The target is a DUF1877 domain-containing protein from Tsukamurella: MSVIACYYRLAPAEYAALYDAGFDPDAWDENADRLEAEGRSVDIDQAHEALEAVLRAQGTAVPVVYAGRPVEDTEIGYGPIMLIPPHEVEAAAAALEARPAEAVITRETVRAAAGIGPVDDWSSADGLDYLRSAHSCLRTLYGAAHRSRQLVVLIMQ

The starting binder is a nanobody of 118 residues: QVQLVESGGGLVQAGGSLRLSCAASGSTSSLYTMGWYRQAPGKQRDFLAVIRIYGITKYADSVKGRFTISRDNAKNTAYLQMNSLKVEDTAVYYCAARPFGTTVFDYWGQGTQVTVSS

In silico complex, binder last:
Amino acid sequence: MSVIACYYRLAPAEYAALYDAGFDPDAWDENADRLEAEGRSVDIDQAHEALEAVLRAQGTAVPVVYAGRPVEDTEIGYGPIMLIPPHEVEAAAAALEARPAEAVITRETVRAAAGIGPVDDWSSADGLDYLRSAHSCLRTLYGAAHRSRQLVVLIMQ
Amino acid sequence: QVQLVESGGGLVQAGGSLRLSCAASGSTSSLYTMGWYRQAPGKQRDFLAVIRIYGITKYADSVKGRFTISRDNAKNTAYLQMNSLKVEDTAVYYCAARPFGTTVFDYWGQGTQVTVSS
């Protein structure tokens, strides 16, 4: 089963409006389209499981990939919307800034992702580039969210 | 800098099939998602299908079951197999691509005409 992870940064007031409206799926779709058009989202494709494994093996204590708390009654795609509040965004941003993607994701460290799809050989140039790109996209997303005092929502779909 | 070139368009009778190709050239190492859109005269450009680097696909409801998107990563090429064609499928078909992490298509082909006659 192939699942993709998408992250959206938004102001607390924007989130409150969606929450007060009950997270109507049509309303969420319209807001997601707008946030995407404004450059306020990243899509790390299927990289989430392997990246999580590498980060955990490296001792990263702060949730980055599988982060946030489930929002009740918001089953969109493969589970509820996950809310990552501003103080957790700050922690994730700091964790991602502490080391560049190339230091975190190496031929050696990707052994923790062995057997995790969708890449057959994570130590290949393509495998390394895929995970490094995912790391960099998350670093940029969380960094921008933190600087703008925003929260992040994670959608698994 | 990426260039996308569509091919395979043409005239076909209703009920027939066509296969479109989209060859990517230039700085293609970052093209993780490719898709197909179409635009009929006087209408907005419509989403048809998208395929990700490792094979996840999504289709518009209007073409589900009739159209199949695929890709050959070694050739940096995406394909759209169109079966059971209808007159309303007449349009210019555009290939699109976007790099990893982005959620909006940045690269577009020039389009290829598909005309379905009754």

Residues are numbered sequentially along each chain, not by an antibody scheme. The site on the target combines a strand carrying acidic D43 and D45, a helical face of Y130, S133, A134 and C137, and loop residues including P118 and V119. The nanobody meets it mainly through CDR2 and CDR3.

Every structure and every effect on binding described here comes from computation, not experiment. Each design is compared with the baseline, the best design so far.

## Design 1: R98D

Does R98D, in CDR3, bring about stronger binding than the baseline's? No, predicted binding weakens sharply. R98 forms a salt bridge with target D43, whereas the mutant cannot be placed reliably on the target. An aspartate here would set one negative charge against another, so repulsion is a likely cause.

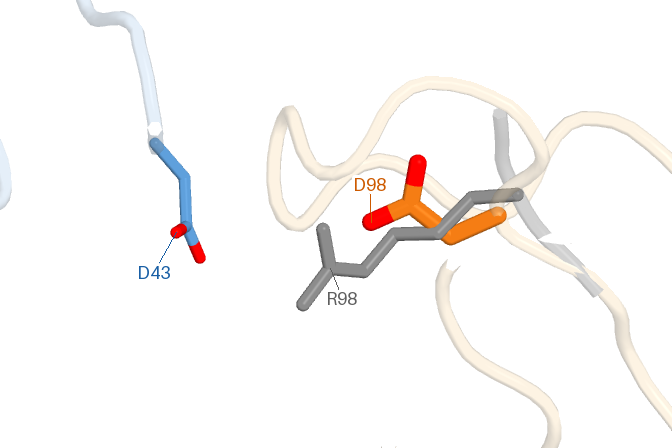
R98D laid onto the earlier pose beside target D43, with the old side chain gray, the new one orange and the target blue. The close-ups each come from a single predicted structure, whose polar contacts are dashed; the discussion ignores those that don't recur across predictions.

## Design 2: R98K

Relative to the baseline, is R98K a tighter or a looser binder? Neither; predicted affinity is about the same. Lysine keeps the positive charge but makes no lasting target contact, while binder R52 and Y54 gain packing against target D45 and W122, respectively. The salt bridge from position 98 seems dispensable, though R98 stays in the baseline.

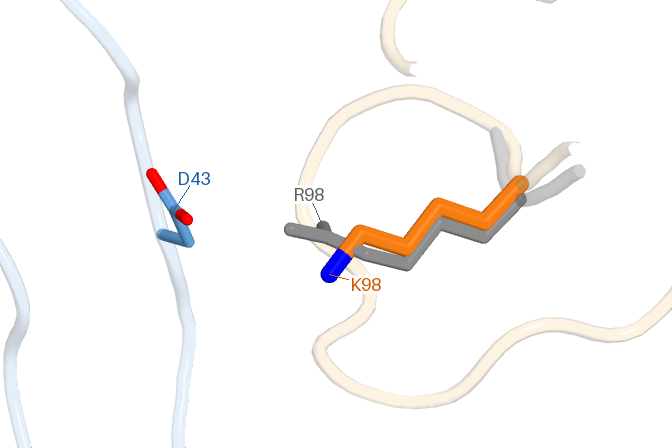
R98K, shown with target D43.

## Design 3: G101Y

True or false: with G101Y, the nanobody no longer binds as well as the baseline? True, it is predicted to bind far less well. G101 in CDR3 forms a backbone-to-backbone hydrogen bond with target D43, and with tyrosine no convincing complex emerges. So close an approach probably leaves no room for a ring.

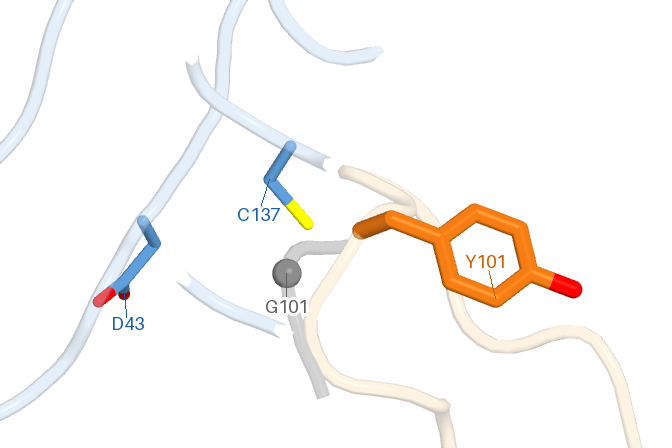
G101Y, shown with target D43 and C137.

## Design 4: Y54F

Does Y54F improve binding, or is it a liability? Neither; it is modelled as neutral. At this CDR2 position, both rings rest against target P118, V119 and Y130. These are largely nonpolar partners, which suggests that the ring does the work and the hydroxyl adds little.

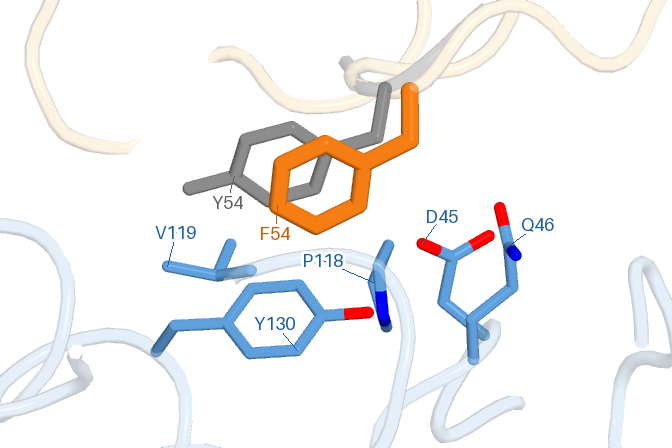
Y54F among target D45, Q46, P118, V119 and Y130.

## Design 5: G101A

True or false: G101A binds less tightly than the baseline? True, its computed binding is weaker. Alanine keeps the backbone hydrogen bond and adds packing against target D43 and C137. However, binder R98 loses its salt bridge to D43, and binder F100 loses contact with C137. Even a methyl group appears to unsettle its neighbours.

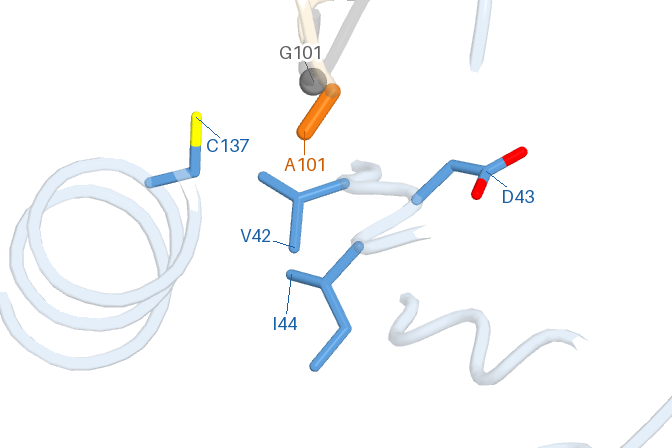
G101A beside target V42, D43, I44 and C137.

## Design 6: R52N

Does the nanobody bind better with R52N? No, the prediction is much worse. R52 in CDR2 lies against target I4 and forms salt bridges with D43 and D45; the mutant has no dependable binding arrangement. Asparagine gives up both charge and reach, and this design cannot separate the two.

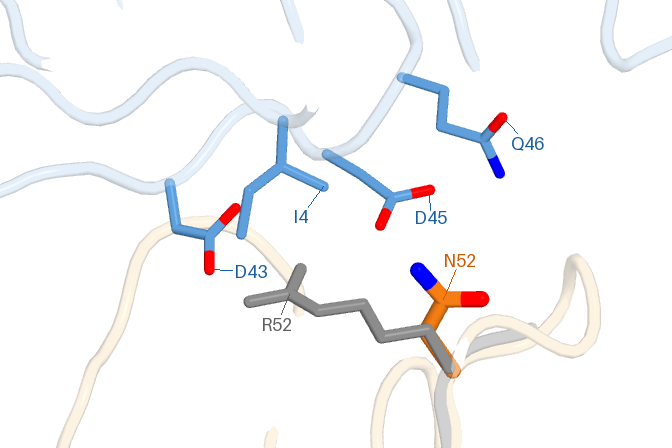
R52N laid onto the earlier pose, with target I4, D43, D45 and Q46.

## Design 7: F100Y

Does F100Y strengthen binding over the baseline? No, modelled binding weakens. F100 in CDR3 nestles among target I44, Y130, S133, A134 and C137. Tyrosine keeps these contacts and adds a hydrogen bond to the I44 backbone. Stripping water from a hydroxyl in this mostly nonpolar pocket may cost more than the bond repays.

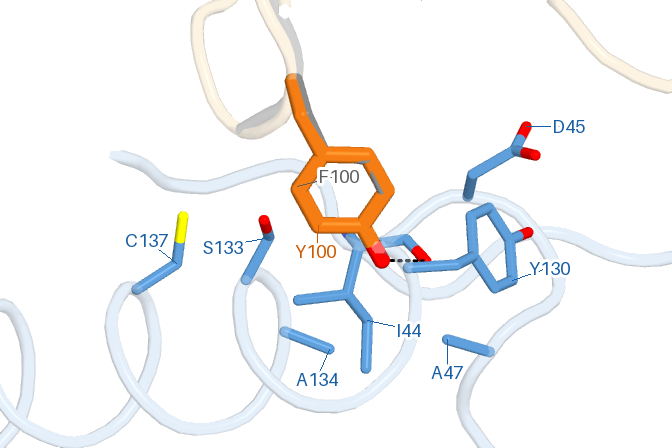
F100Y among target residues including I44, Y130, S133, A134 and C137.

## Design 8: G101S

Is G101S a tighter or a looser binder than the baseline? Looser, by prediction. The backbone hydrogen bond to target D43 disappears and serine only grazes target C137, although binder R52 gains packing on target D45. Tyrosine, alanine and serine all fall short, suggesting that this spot suits a residue with no side chain.

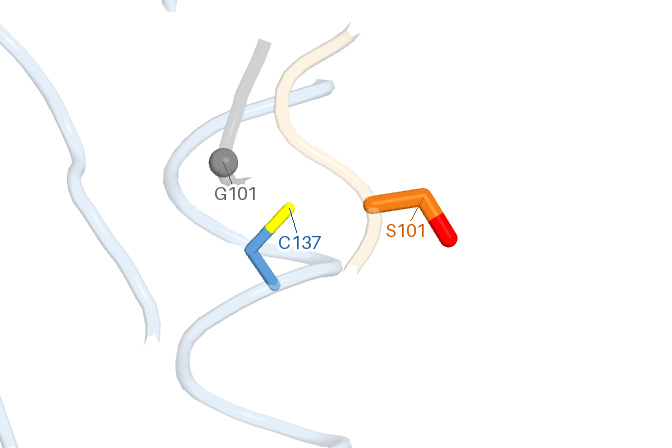
G101S near target C137, with the old binder laid onto the new pose.

## Design 9: I53Y

True or false: with I53Y, binding falls below the baseline's? False; the nanobody is expected to bind about as well. I53 in CDR2 only brushes target D45 and Y130, while tyrosine hydrogen-bonds to target D126. Binder R52 and Y54 also gain packing on target D45 and W122. The contacts do not explain why these additions bring no benefit.

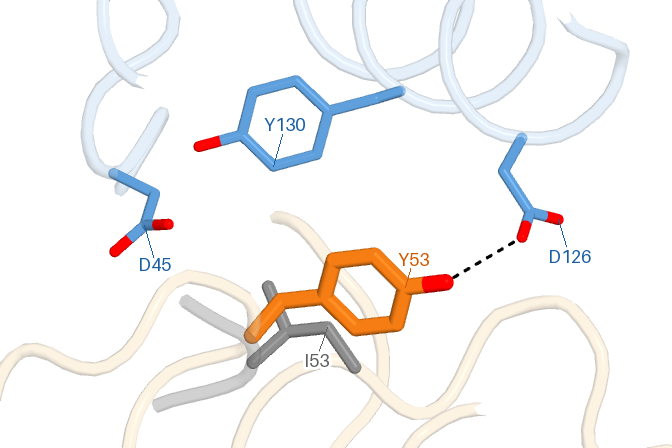
I53Y, shown with target D45, D126 and Y130.

## Design 10: Y32V

Is Y32V an improvement or a liability? Neither; predicted binding hardly moves. Y32 in CDR1 leans on target Y130, and valine touches target D45 instead. One modest contact plausibly substitutes for another. The starting design remains the baseline.

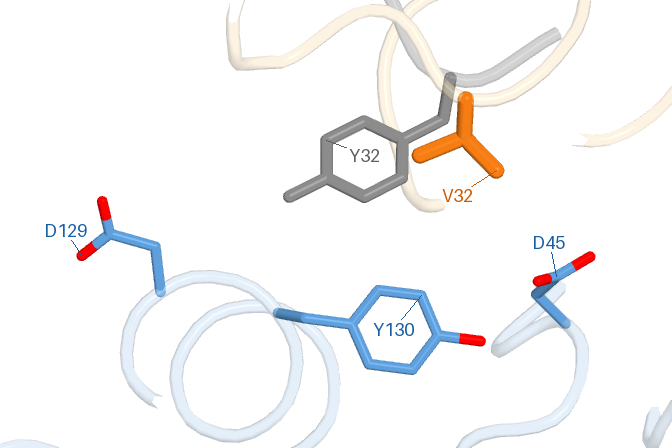
Y32V near target D45, D129 and Y130.

## Design 11: R52Q

True or false: R52Q binds less tightly than the baseline? True, and the predicted loss is large. No trustworthy complex replaces the one in which arginine contacts target I4, D43 and D45. Glutamine is longer than asparagine yet also fares badly, so a polar amide seems to offer too little in place of arginine's packing and charge.

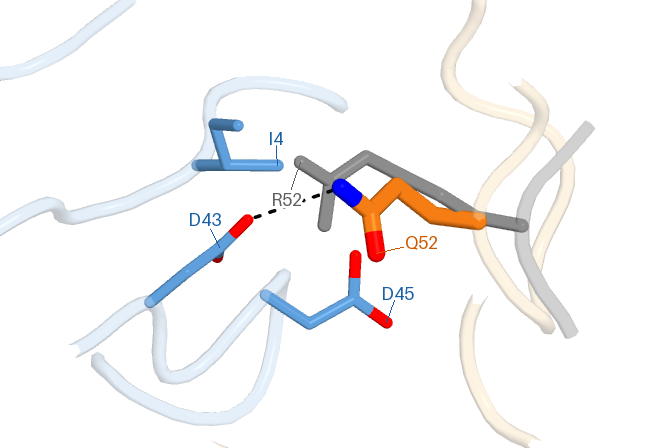
R52Q, shown with target I4, D43 and D45.

## Design 12: F100M

Does the nanobody bind better with F100M? Yes, predicted binding improves, and the mutation joins the baseline. Methionine retains the contacts with target I44, Y130, S133 and A134, though not C137. Binder R52 and Y54 gain packing on target D45 and W122, while binder T103 loses its hydrogen bond to target S41.

The same packing gains also appear in neutral designs, so they are unlikely to be the whole explanation. A flexible, nonpolar chain may simply fit this pocket better than a rigid ring.

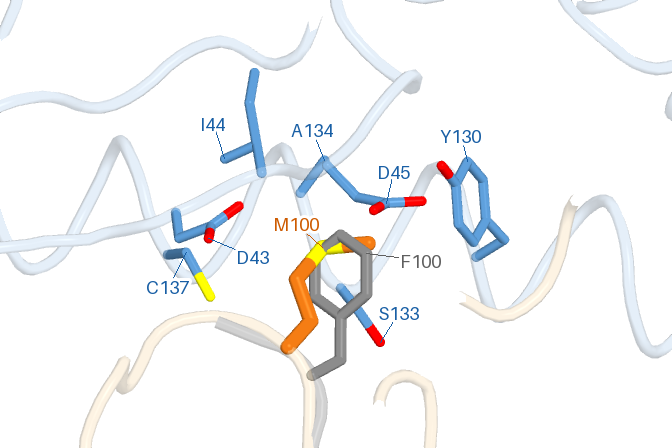
F100M among target residues including I44, Y130, S133, A134 and C137.

## Design 13: V104G

Does V104G give stronger binding than the new baseline? No; computed binding is roughly unchanged, and valine stays. In this baseline, V104 in CDR3 only skims target E36. Glycine makes no persistent contact, and binder Y54 loses its packing on target W122. Neither contact appears to carry much weight.

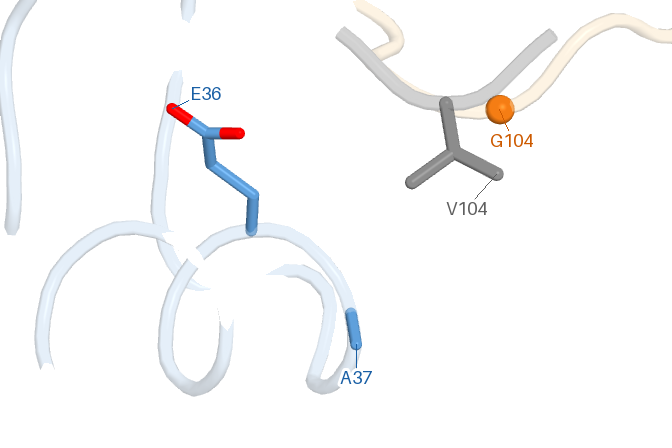
V104G beside target E36 and A37.

## Design 14: Y54H

Compared with the baseline, does Y54H bind more tightly or more loosely? Far more loosely, in the prediction. Y54 sits against target P118, V119, W122 and Y130, but the histidine variant finds no reliable placement. Since phenylalanine is tolerated in the starting design, the likely problem is histidine's smaller, more polar ring on a hydrophobic patch.

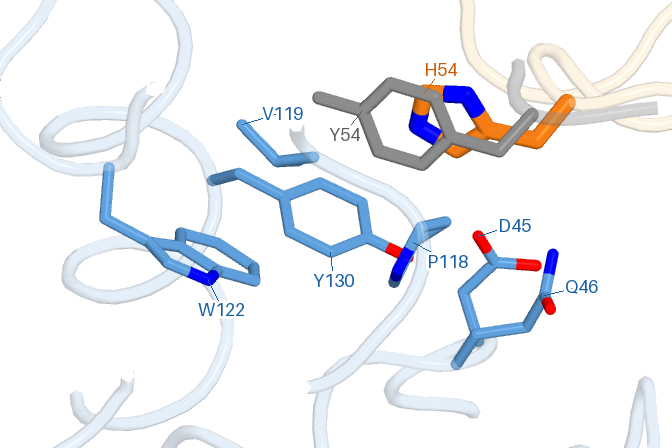
Y54H among target residues including P118, V119, W122 and Y130.

## Design 15: R52Y

True or false: with R52Y, the nanobody no longer binds as well as the baseline? False; it is predicted to bind better, and R52Y is carried forward. Tyrosine gives up the salt bridges to target D43 and D45 but still lies against I4 and D45. Binder I56 gains contact with target V3 and I4, and binder K58 hydrogen-bonds to the backbone of target Q157, while binder Y54 parts from target W122.

Read alongside R52N and R52Q, this suggests that position 52 needs a large packing surface more than a positive charge.

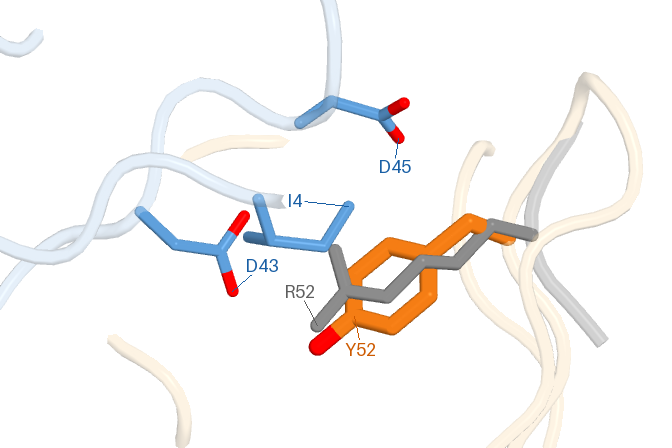
R52Y, shown with target I4, D43 and D45.

## Design 16: I56N

Does I56N improve binding, or is it a liability? It is predicted to be a serious liability. I56 in CDR2 fits against target S2, V3, I4 and Q46. Asparagine keeps only the I4 packing and adds a hydrogen bond to the S2 backbone. The hydrogen bonds from binder K58 to target Q157 and from binder T103 to target S41, both present in this baseline, are lost. A new polar bond apparently cannot replace isoleucine's nonpolar fit.

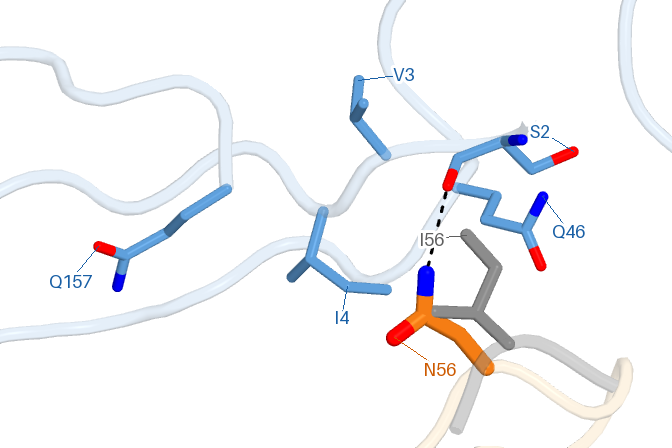
I56N among target S2, V3, I4, Q46 and Q157.

## What this target wants

The best design is F100M+R52Y, predicted to bind far better than the start: QVQLVESGGGLVQAGGSLRLSCAASGSTSSLYTMGWYRQAPGKQRDFLAVIYIYGITKYADSVKGRFTISRDNAKNTAYLQMNSLKVEDTAVYYCAARPMGTTVFDYWGQGTQVTVSS

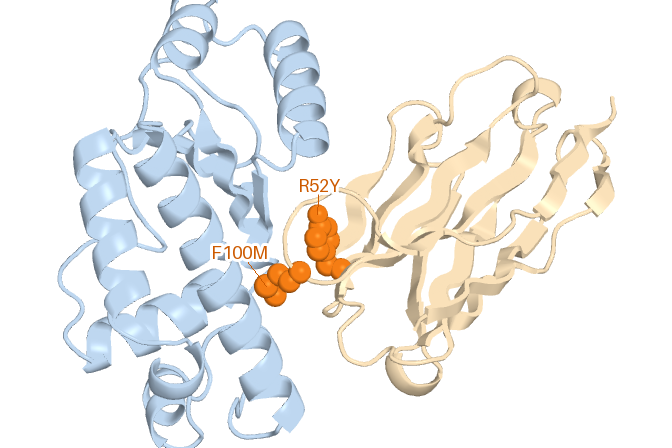
The whole final complex, with the target pale blue, the binder pale orange and the side chains of F100M+R52Y as orange spheres.

The predictions favor nonpolar packing around a close backbone contact. In CDR3, that means flexible methionine at 100, in the pocket formed by target I44, Y130, S133, A134 and C137, and glycine at 101, bonded to the backbone of target D43. In CDR2, they favor tyrosine at 52 against target I4 and D45, tyrosine or phenylalanine at 54 against target P118, V119 and Y130, and hydrophobic isoleucine at 56 against the target's N-terminal residues.

Binder position 98 accepts either arginine or lysine, and positions 32, 53 and 104 each tolerate the one mutation tried. The predictions argue against a negative charge at 98, a side chain at 101, tyrosine at 100, histidine at 54, and amides at 52 or 56. Although the site is partly acidic, a well-fitting side chain appears to count for more here than an extra salt bridge or hydrogen bond.